The target is a bacterial lumazine-binding protein: MSIEEKIEQVIDDLIQTATTYDISKLDNIYHDKLKVVMIDIDDNVNIADKETFKNIFKSKKEAGDPPMNTWAKYHKIDVDGTNAHVLLSRKNNLSGVNQILTLSIDLLFEDNRWQVIREVIFLRPDLE

The starting binder is a nanobody, numbered sequentially along its chain: EVQLVESGGGLVQAGGSLRLSCVASGINIQFDELAWYRQPPGNERDWVATIFLGVTRYADSVKGRFTVSRDNAKNTLYLQMNSLEPEDTATYYCWDQTNKIWGQGTLVTVSS

Here is the predicted structure of the unmutated complex.
Amino acid sequence: MSIEEKIEQVIDDLIQTATTYDISKLDNIYHDKLKVVMIDIDDNVNIADKETFKNIFKSKKEAGDPPMNTWAKYHKIDVDGTNAHVLLSRKNNLSGVNQILTLSIDLLFEDNRWQVIREVIFLRPDLE
Amino acid sequence: EVQLVESGGGLVQAGGSLRLSCVASGINIQFDELAWYRQPPGNERDWVATIFLGVTRYADSVKGRFTVSRDNAKNTLYLQMNSLEPEDTATYYCWDQTNKIWGQGTLVTVSS
């Protein structure tokens, strides 16, 4: 399995884990220094650390929300030593409506595994 | 101490406007799912509006008259209430769904 295929597997696992609200698995995939920056269509900026971002999924789990949409389309995977970057599109309904996301994800190889250390998320209107 | 504190309630004539504020302290609410609820005198607490990840939703009874918004720099949730009617009379509460925290409420009275 190439390094690029391993990186794709990590992101596939993240998608499955997040969309089913598996908090303990999220804790292993996300680096402790995780930063999430989300920019909505009105250019509002929302910034969260690992614990803040996990609490969103925890709240959905506690509310009994059904699993979210898992659709994803990979655009590019770049690997440079212990750093990797993934650019992808997703559809999800975390907000309660279907939204298109463009995600720029940085990964770091640390503790003998690839971990997500940064997500920059652009919310886009769902034109379909 | 983590708190949500509402303000801006008061007495207003029908057709008037008010803006409610809910200021959070002790927590950052930037990513939180936030809502307004209201409790008319002698009745149960009813959902009014929700804002989460740039998406707003409204109860049918307030759609077109009320606007929920947030100011992340001030850690504050707002409810702009226009075209107020006597049935809008209630104690208004902010709710942080993500952290399960209620505010203490602010009374709105709409006179005929």
């Amino acid at each position: 399995m190439s390094i690029e295929e391993k990186i794709e597997q990590v992101i596939d696992d993240l998608i499955q884990t997040a969309t089913t609200y598996d908090i303990s698995k999220l804790d292993n995939i996300y680096h402790d220094k995780l930063k999430v920056v989300m920019i909505d269509i009105d250019d509002n900026v929302n910034i969260a650390d690992k614990e803040t971002f996990k609490n969103i999924f925890k709240s959905k789990k506690e509310a009994g929300d059904p699993p979210m949409n898992t659709w994803a389309k990979y655009h590019k995977i770049d690997v440079d030593g212990t750093n990797a970057h993934v650019l992808l599109s997703r559809k999800n309904n975390l907000s309660g409506v279907n939204q298109i996301l463009t995600l720029s994800i940085d990964l770091l190889f640390e503790d003998n595994r690839w971990q997500v250390i940064r997500e920059v998320i652009f919310l886009r209107p769902d034109l379909e | 101490e983590v708190q949500l504190v509402e303000s801006g309630g008061g007495l207003v004539q029908a057709g008037g406007s008010l803006r409610l504020s809910c200021v959070a302290s002790g927590i950052n609410i930037q990513f939180d799912e936030l809502a307004w609820y209201r409790q008319p005198p002698g009745n149960e607490r009813d959902w009014v509006a929700t804002i989460f990840l740039g998406v707003t939703r409204y109860a049918d009874s307030v759609k077109g008259r009320f606007t929920v918004s947030r100011d992340n720099a001030k850690n504050t949730l707002y409810l702009q209430m226009n075209s107020l009617e006597p049935e809008d009379t209630a104690t208004y509460y902010c709710w942080d769904q993500t952290n399960k925290i209620w505010g203490q409420g602010t009374l709105v009275t709409v006179s005929s």

Every structure and outcome here comes from computational prediction, and none from measurement.

## Step 1: positions 54 and 55

The variant with G54→N and V55→R in CDR2 is predicted to bind far worse than the starting design, which remains the baseline. Binder G54 grazes target D40, and V55 rests against target S95 and V97. The variant has no reliable pose, possibly because larger side chains crowd these loops.

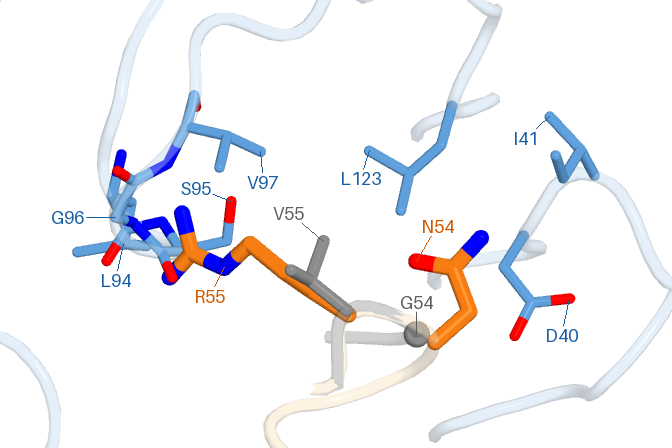
G54→N and V55→R are overlaid on the baseline pose near target D40, S95 and V97, with old side chains gray, new ones orange and target residues blue. Dashes in these pictures mark polar contacts in a single prediction; some don't hold up in repeat predictions, and the text doesn't count them.

## Step 2: positions 55 and 57

With V55→S and R57→N, predicted association is strongly disfavored relative to the baseline. The mutations remove the valine that meets target S95 and V97 and the arginine that hydrogen-bonds to the backbone of target G96. Either loss could matter, but the modelled complex is too uncertain to tell.

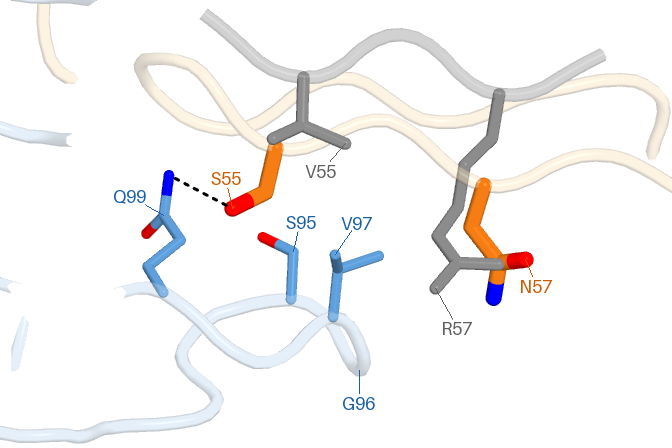
V55→S and R57→N appear beside target S95, G96 and V97.

## Step 3: positions 28, 31 and 55

Together, N28→D, F31→W and V55→G are expected to strengthen binding, and they enter the baseline. In CDR1, binder F31 lies on a largely nonpolar patch of target M38, N46, I47, A48, F53 and I56. Tryptophan keeps these contacts, reaches target V36 and T52, and hydrogen-bonds to the I47 backbone. Its broader ring and NH donor plausibly suit a hydrophobic surface beside an exposed strand.

Binder G55 only brushes the loop that valine leaned on, and position 28 makes no lasting contact in either form. The backbone of binder L53 gains a hydrogen bond to target Q99, as do those of framework R70 and N72 to target N44. Packing fades between binder L53 and target S95, and between binder T98 and target N55. No single mutation can be given the credit.

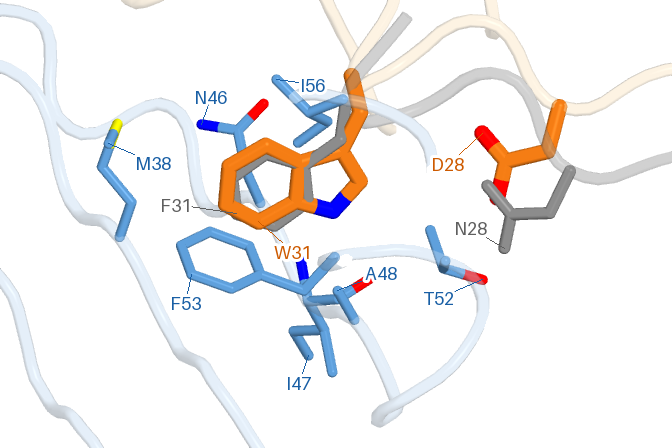
F31→W and N28→D are shown with target M38, I47, F53 and I56.

## Step 4: positions 30 and 52

The computed verdict on Q30→M with F52→E is highly detrimental. Binder Q30 hydrogen-bonds to the backbone of target I47, while F52 lies against target K60, L94 and S95. No dependable pose emerges, but methionine lacks the amide for that bond, and a charge beside L94 may be costly.

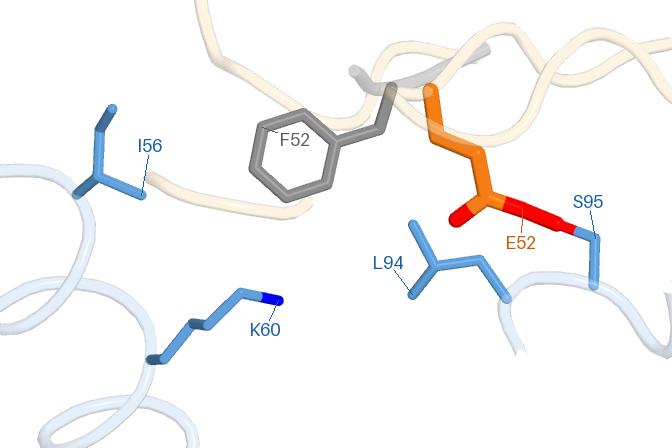
F52→E is shown among target I56, K60, L94 and S95.

## Step 5: positions 32 and 57

For the binder carrying D32→G and R57→N, predicted association is favored over the baseline, and both mutations are kept. Neither new residue holds a contact, and R57 was by now only skimming target G96 and V97. Binder W31 gains a backbone hydrogen bond to target N46. A flexible glycine next door may let it settle, though the two mutations are not separated.

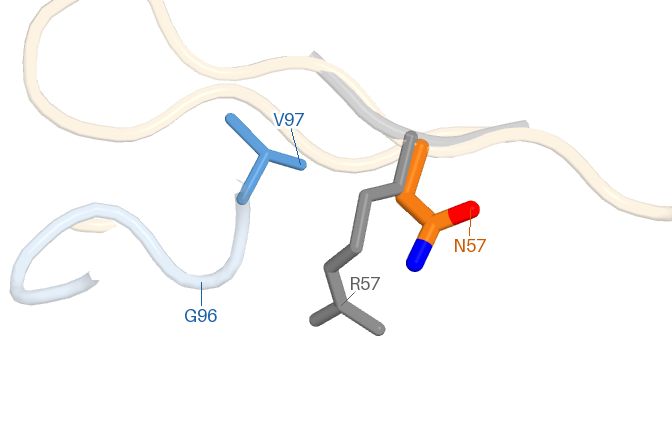
R57→N appears near target G96 and V97.

## Step 6: positions 31 and 97

W31→F with Q97→K is expected to weaken binding greatly. Phenylalanine touches target I47, A48 and T52, giving up M38, F53, I56 and the hydrogen bonds to N46 and I47. Binder L53 also loses its bond to target Q99. Position 97 in CDR3 has no stable contact either way, so suspicion falls on the smaller ring.

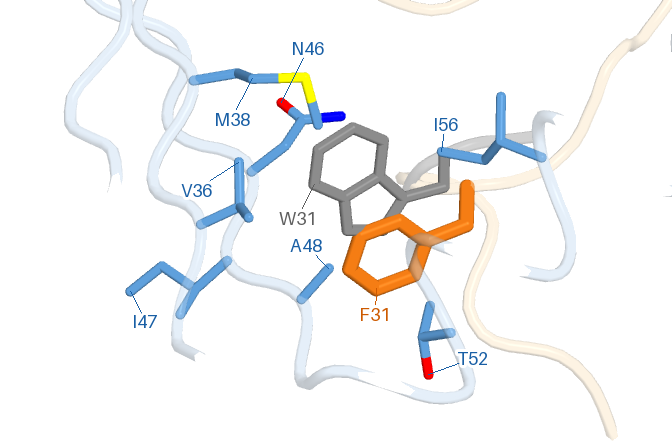
W31→F is shown with target M38, I47, A48 and T52.

## Step 7: positions 31 and 100

Modelling judges W31→F with K100→R highly detrimental. Phenylalanine now retains most of the packing but again lacks the hydrogen bonds, and binder R70 and N72 lose their backbone bonds to target N44. Binder R100 merely grazes target E62. Two large losses sharing one reversion suggest that tryptophan supplies more than a nonpolar surface.

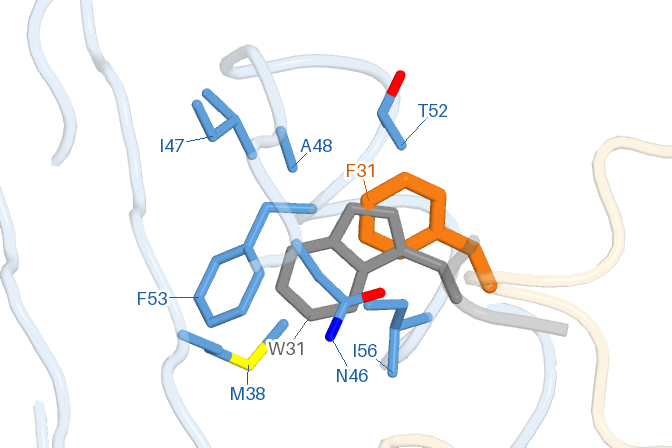
W31→F is shown with target M38, N46, I47 and I56.

## Step 8: positions 52 and 55

With F52→Q and G55→H, computed association falls far below the baseline, and the binder cannot be placed with confidence. A polar amide replaces the ring against target K60, L94 and S95, while histidine adds bulk near target V97 and Q99. Lost packing and crowding are both plausible causes.

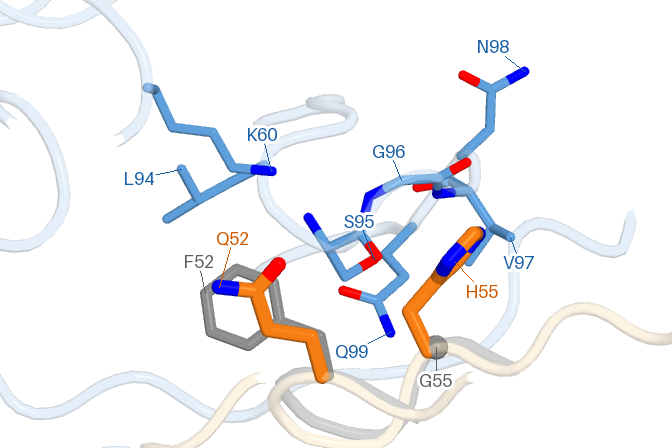
F52→Q and G55→H are overlaid on the baseline pose near target L94, S95 and V97.

## Step 9: positions 52 and 54

F52→W with G54→Q is predicted to weaken binding sharply. Both mutations enlarge CDR2, one beside target L94 and the other where glycine brushes target D40, I41 and Q99. Space may be short here, although no trustworthy pose is available to show it.

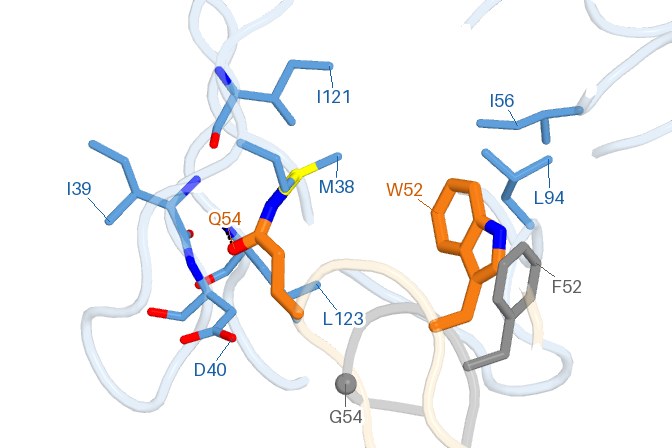
G54→Q and F52→W appear with target M38, D40 and L94.

## Step 10: positions 30 and 52

The modelled verdict on Q30→D with F52→Y is severely detrimental, with the binding geometry unresolved. Aspartate is shorter than glutamine and has no side-chain donor for the backbone of target I47. Tyrosine brings a hydroxyl that may find no partner near target L94.

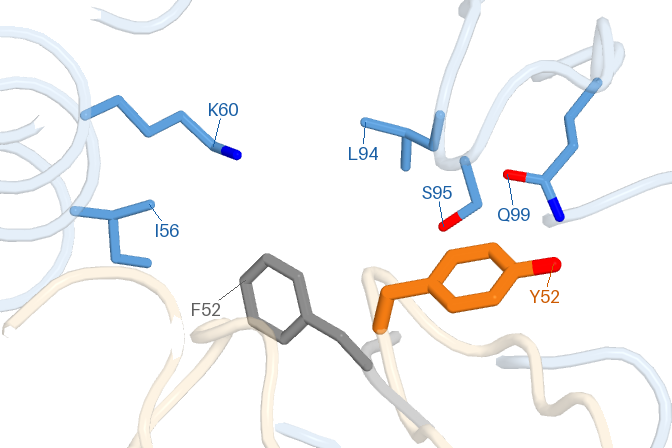
F52→Y is shown near target K60, L94 and S95.

## Step 11: positions 97 and 99

For the binder carrying Q97→K and N99→R, predicted association is favored, and this variant becomes the baseline. Neither CDR3 position engages the target steadily before or after, and binder F52 loses its packing against target K60. The mutations add positive charge, but the contacts do not explain the gain.

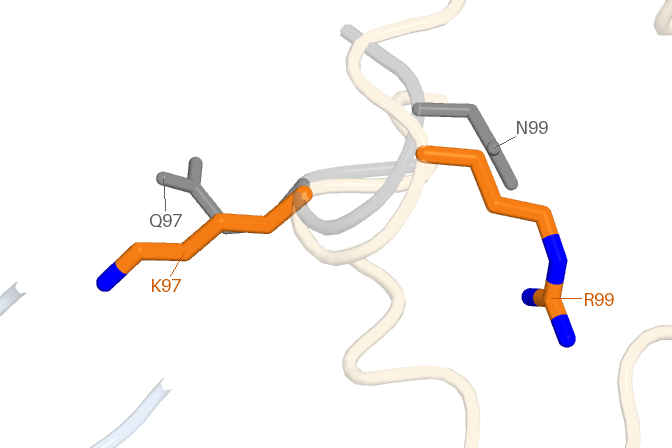
Q97→K and N99→R are shown with no target residue close enough to draw.

## Step 12: positions 33 and 54

E33→S with G54→T is expected to weaken binding greatly, and yields no credible pose. In the baseline, binder E33 only skims target K60, its salt-bridge partner in the starting design, while the G54 backbone hydrogen-bonds to target D40. A branched threonine could distort that close approach.

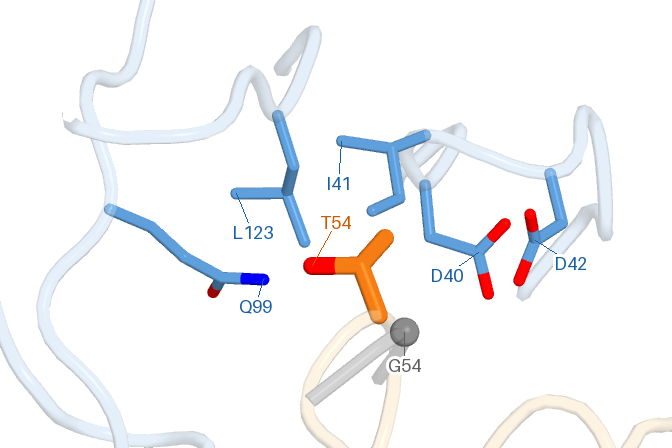
G54→T is overlaid on the baseline pose beside target D40, I41 and D42.

## Step 13: positions 53 and 54

Computation rates L53→P with G54→N highly detrimental. Binder L53 nestles against target M38 and L94 and bonds through its backbone to target Q99. The new contacts are uncertain, but proline has less reach and no backbone NH, and asparagine may disturb the neighboring bond to target D40.

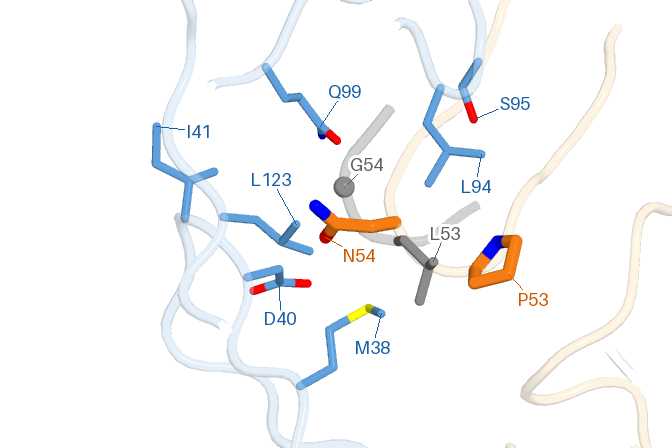
L53→P and G54→N appear with target M38, D40, L94 and Q99.

## Step 14: positions 53 and 55

With L53→K and G55→Q, modelled association is strongly disfavored, and no convincing arrangement is found. Lysine would bring charge to the nonpolar side chains of target M38 and L94, and glutamine may crowd the target loop around V97.

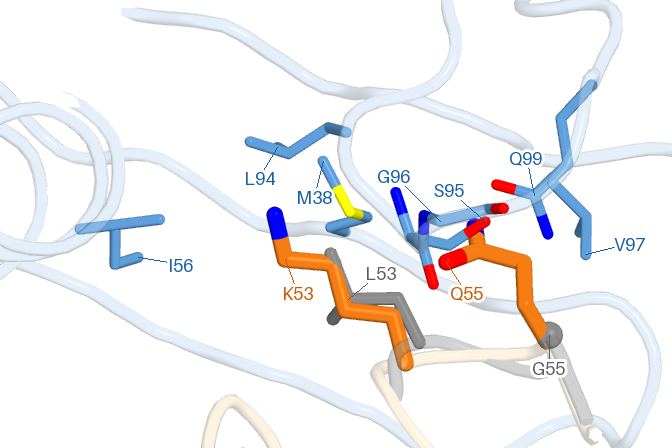
L53→K and G55→Q are overlaid on the baseline pose near target M38, L94 and V97.

## Step 15: positions 30 and 52

Q30→M with F52→L is predicted to weaken binding by a wide margin. Binder M30 meets target M38 and N46 but drops the hydrogen bond to I47, while L52 keeps target L94 and S95 and adds I56. Backbone bonds from binder W31, L53 and R70 to target N46, Q99 and N44, respectively, also disappear. Extra packing apparently cannot make up for these polar links.

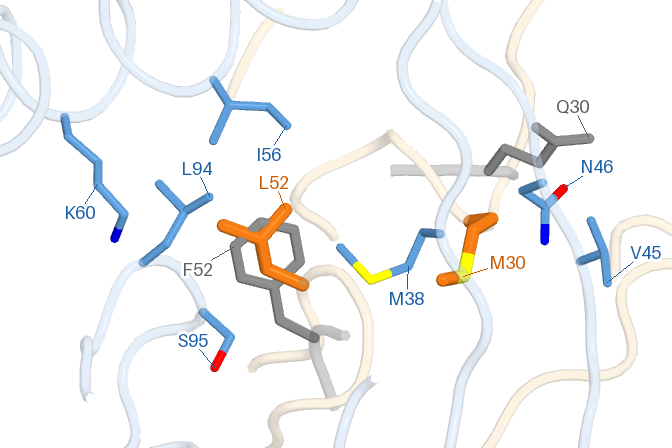
F52→L and Q30→M are shown with target M38, N46, I56 and L94.

## Step 16: positions 52 and 55

The computed verdict on F52→L with G55→D is strongly detrimental. The binder loses its aromatic ring against target L94 and S95 and gains a carboxylate where glycine brushed target V97. Either could spoil the fit, and the pose is too doubtful to distinguish them.

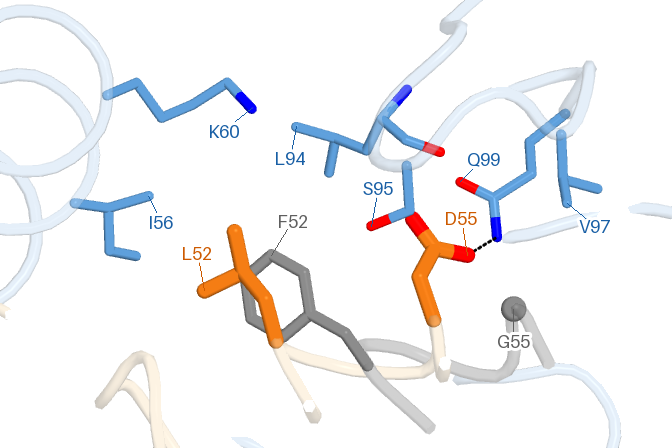
F52→L and G55→D appear near target L94, S95 and V97.

## Step 17: positions 52, 54 and 57

For the binder carrying F52→W, G54→H and N57→G, predicted association is far poorer than the baseline, with no settled pose. Binder N57 hardly reaches target G96 and V97, so added bulk near target L94 and D40 seems the likelier cause, as in step 9.

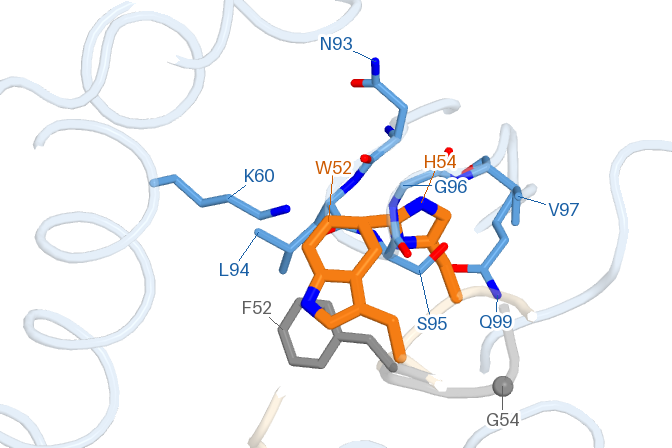
G54→H and F52→W are overlaid on the baseline pose near target K60, L94 and S95.

## Step 18: positions 30 and 56

Q30→I with T56→R is expected to weaken binding, though less severely than the other losses. Binder T56 only grazes target V97, whereas arginine forms a salt bridge with target D42. Isoleucine stays against target N46 but loses the bond to I47, and the same backbone bonds vanish as in step 15. The salt bridge seems insufficient compensation, and the baseline stands.

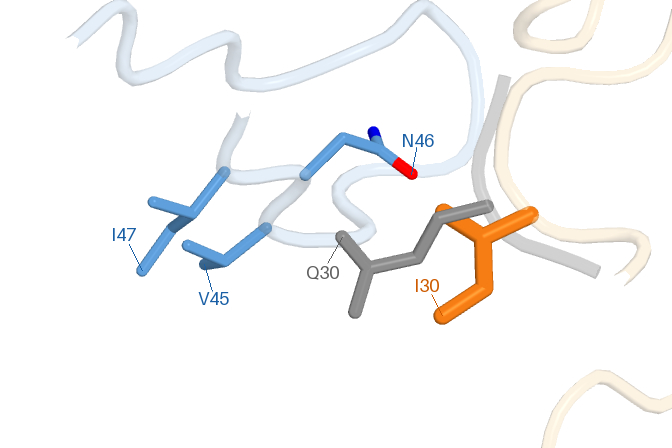
Q30→I is shown beside target V45, N46 and I47.

## What the target favors

The best design is the baseline from step 11, predicted to bind far better than the start and with a confidently modelled interface. It carries N28→D, F31→W, D32→G, V55→G, R57→N, Q97→K and N99→R.

Its sequence is: EVQLVESGGGLVQAGGSLRLSCVASGIDIQWGELAWYRQPPGNERDWVATIFLGGTNYADSVKGRFTVSRDNAKNTLYLQMNSLEPEDTATYYCWDKTRKIWGQGTLVTVSS

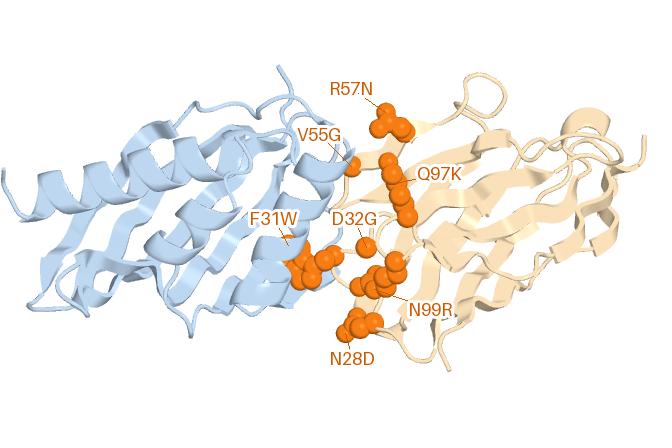
The final complex shows the target in pale blue and the binder in pale orange, with side chains that differ from the start as orange spheres.

The predictions favor a binder that combines nonpolar packing with hydrogen bonds along the target strand from N44 to A48. Tryptophan at binder position 31 does both, covering target V36, M38, F53 and I56 while bonding to N46 and I47. Glutamine at 30 adds an amide for the I47 backbone, and framework R70 and N72 extend the bonding to target N44.

In CDR2, they favor phenylalanine at 52 against target L94 and S95, leucine at 53 against target M38 and L94, and glycines at 54 and 55, the first bonding to target D40. Glycine at 32, asparagine at 57 and basic residues at 97 and 99 accompany gains without firm contacts of their own.

The predictions disfavor bulk at binder positions 54 and 55, replacement of F52 or L53, and trading the hydrogen bonds of Q30 or W31 for packing alone. Because every step combines mutations, each preference remains an inference.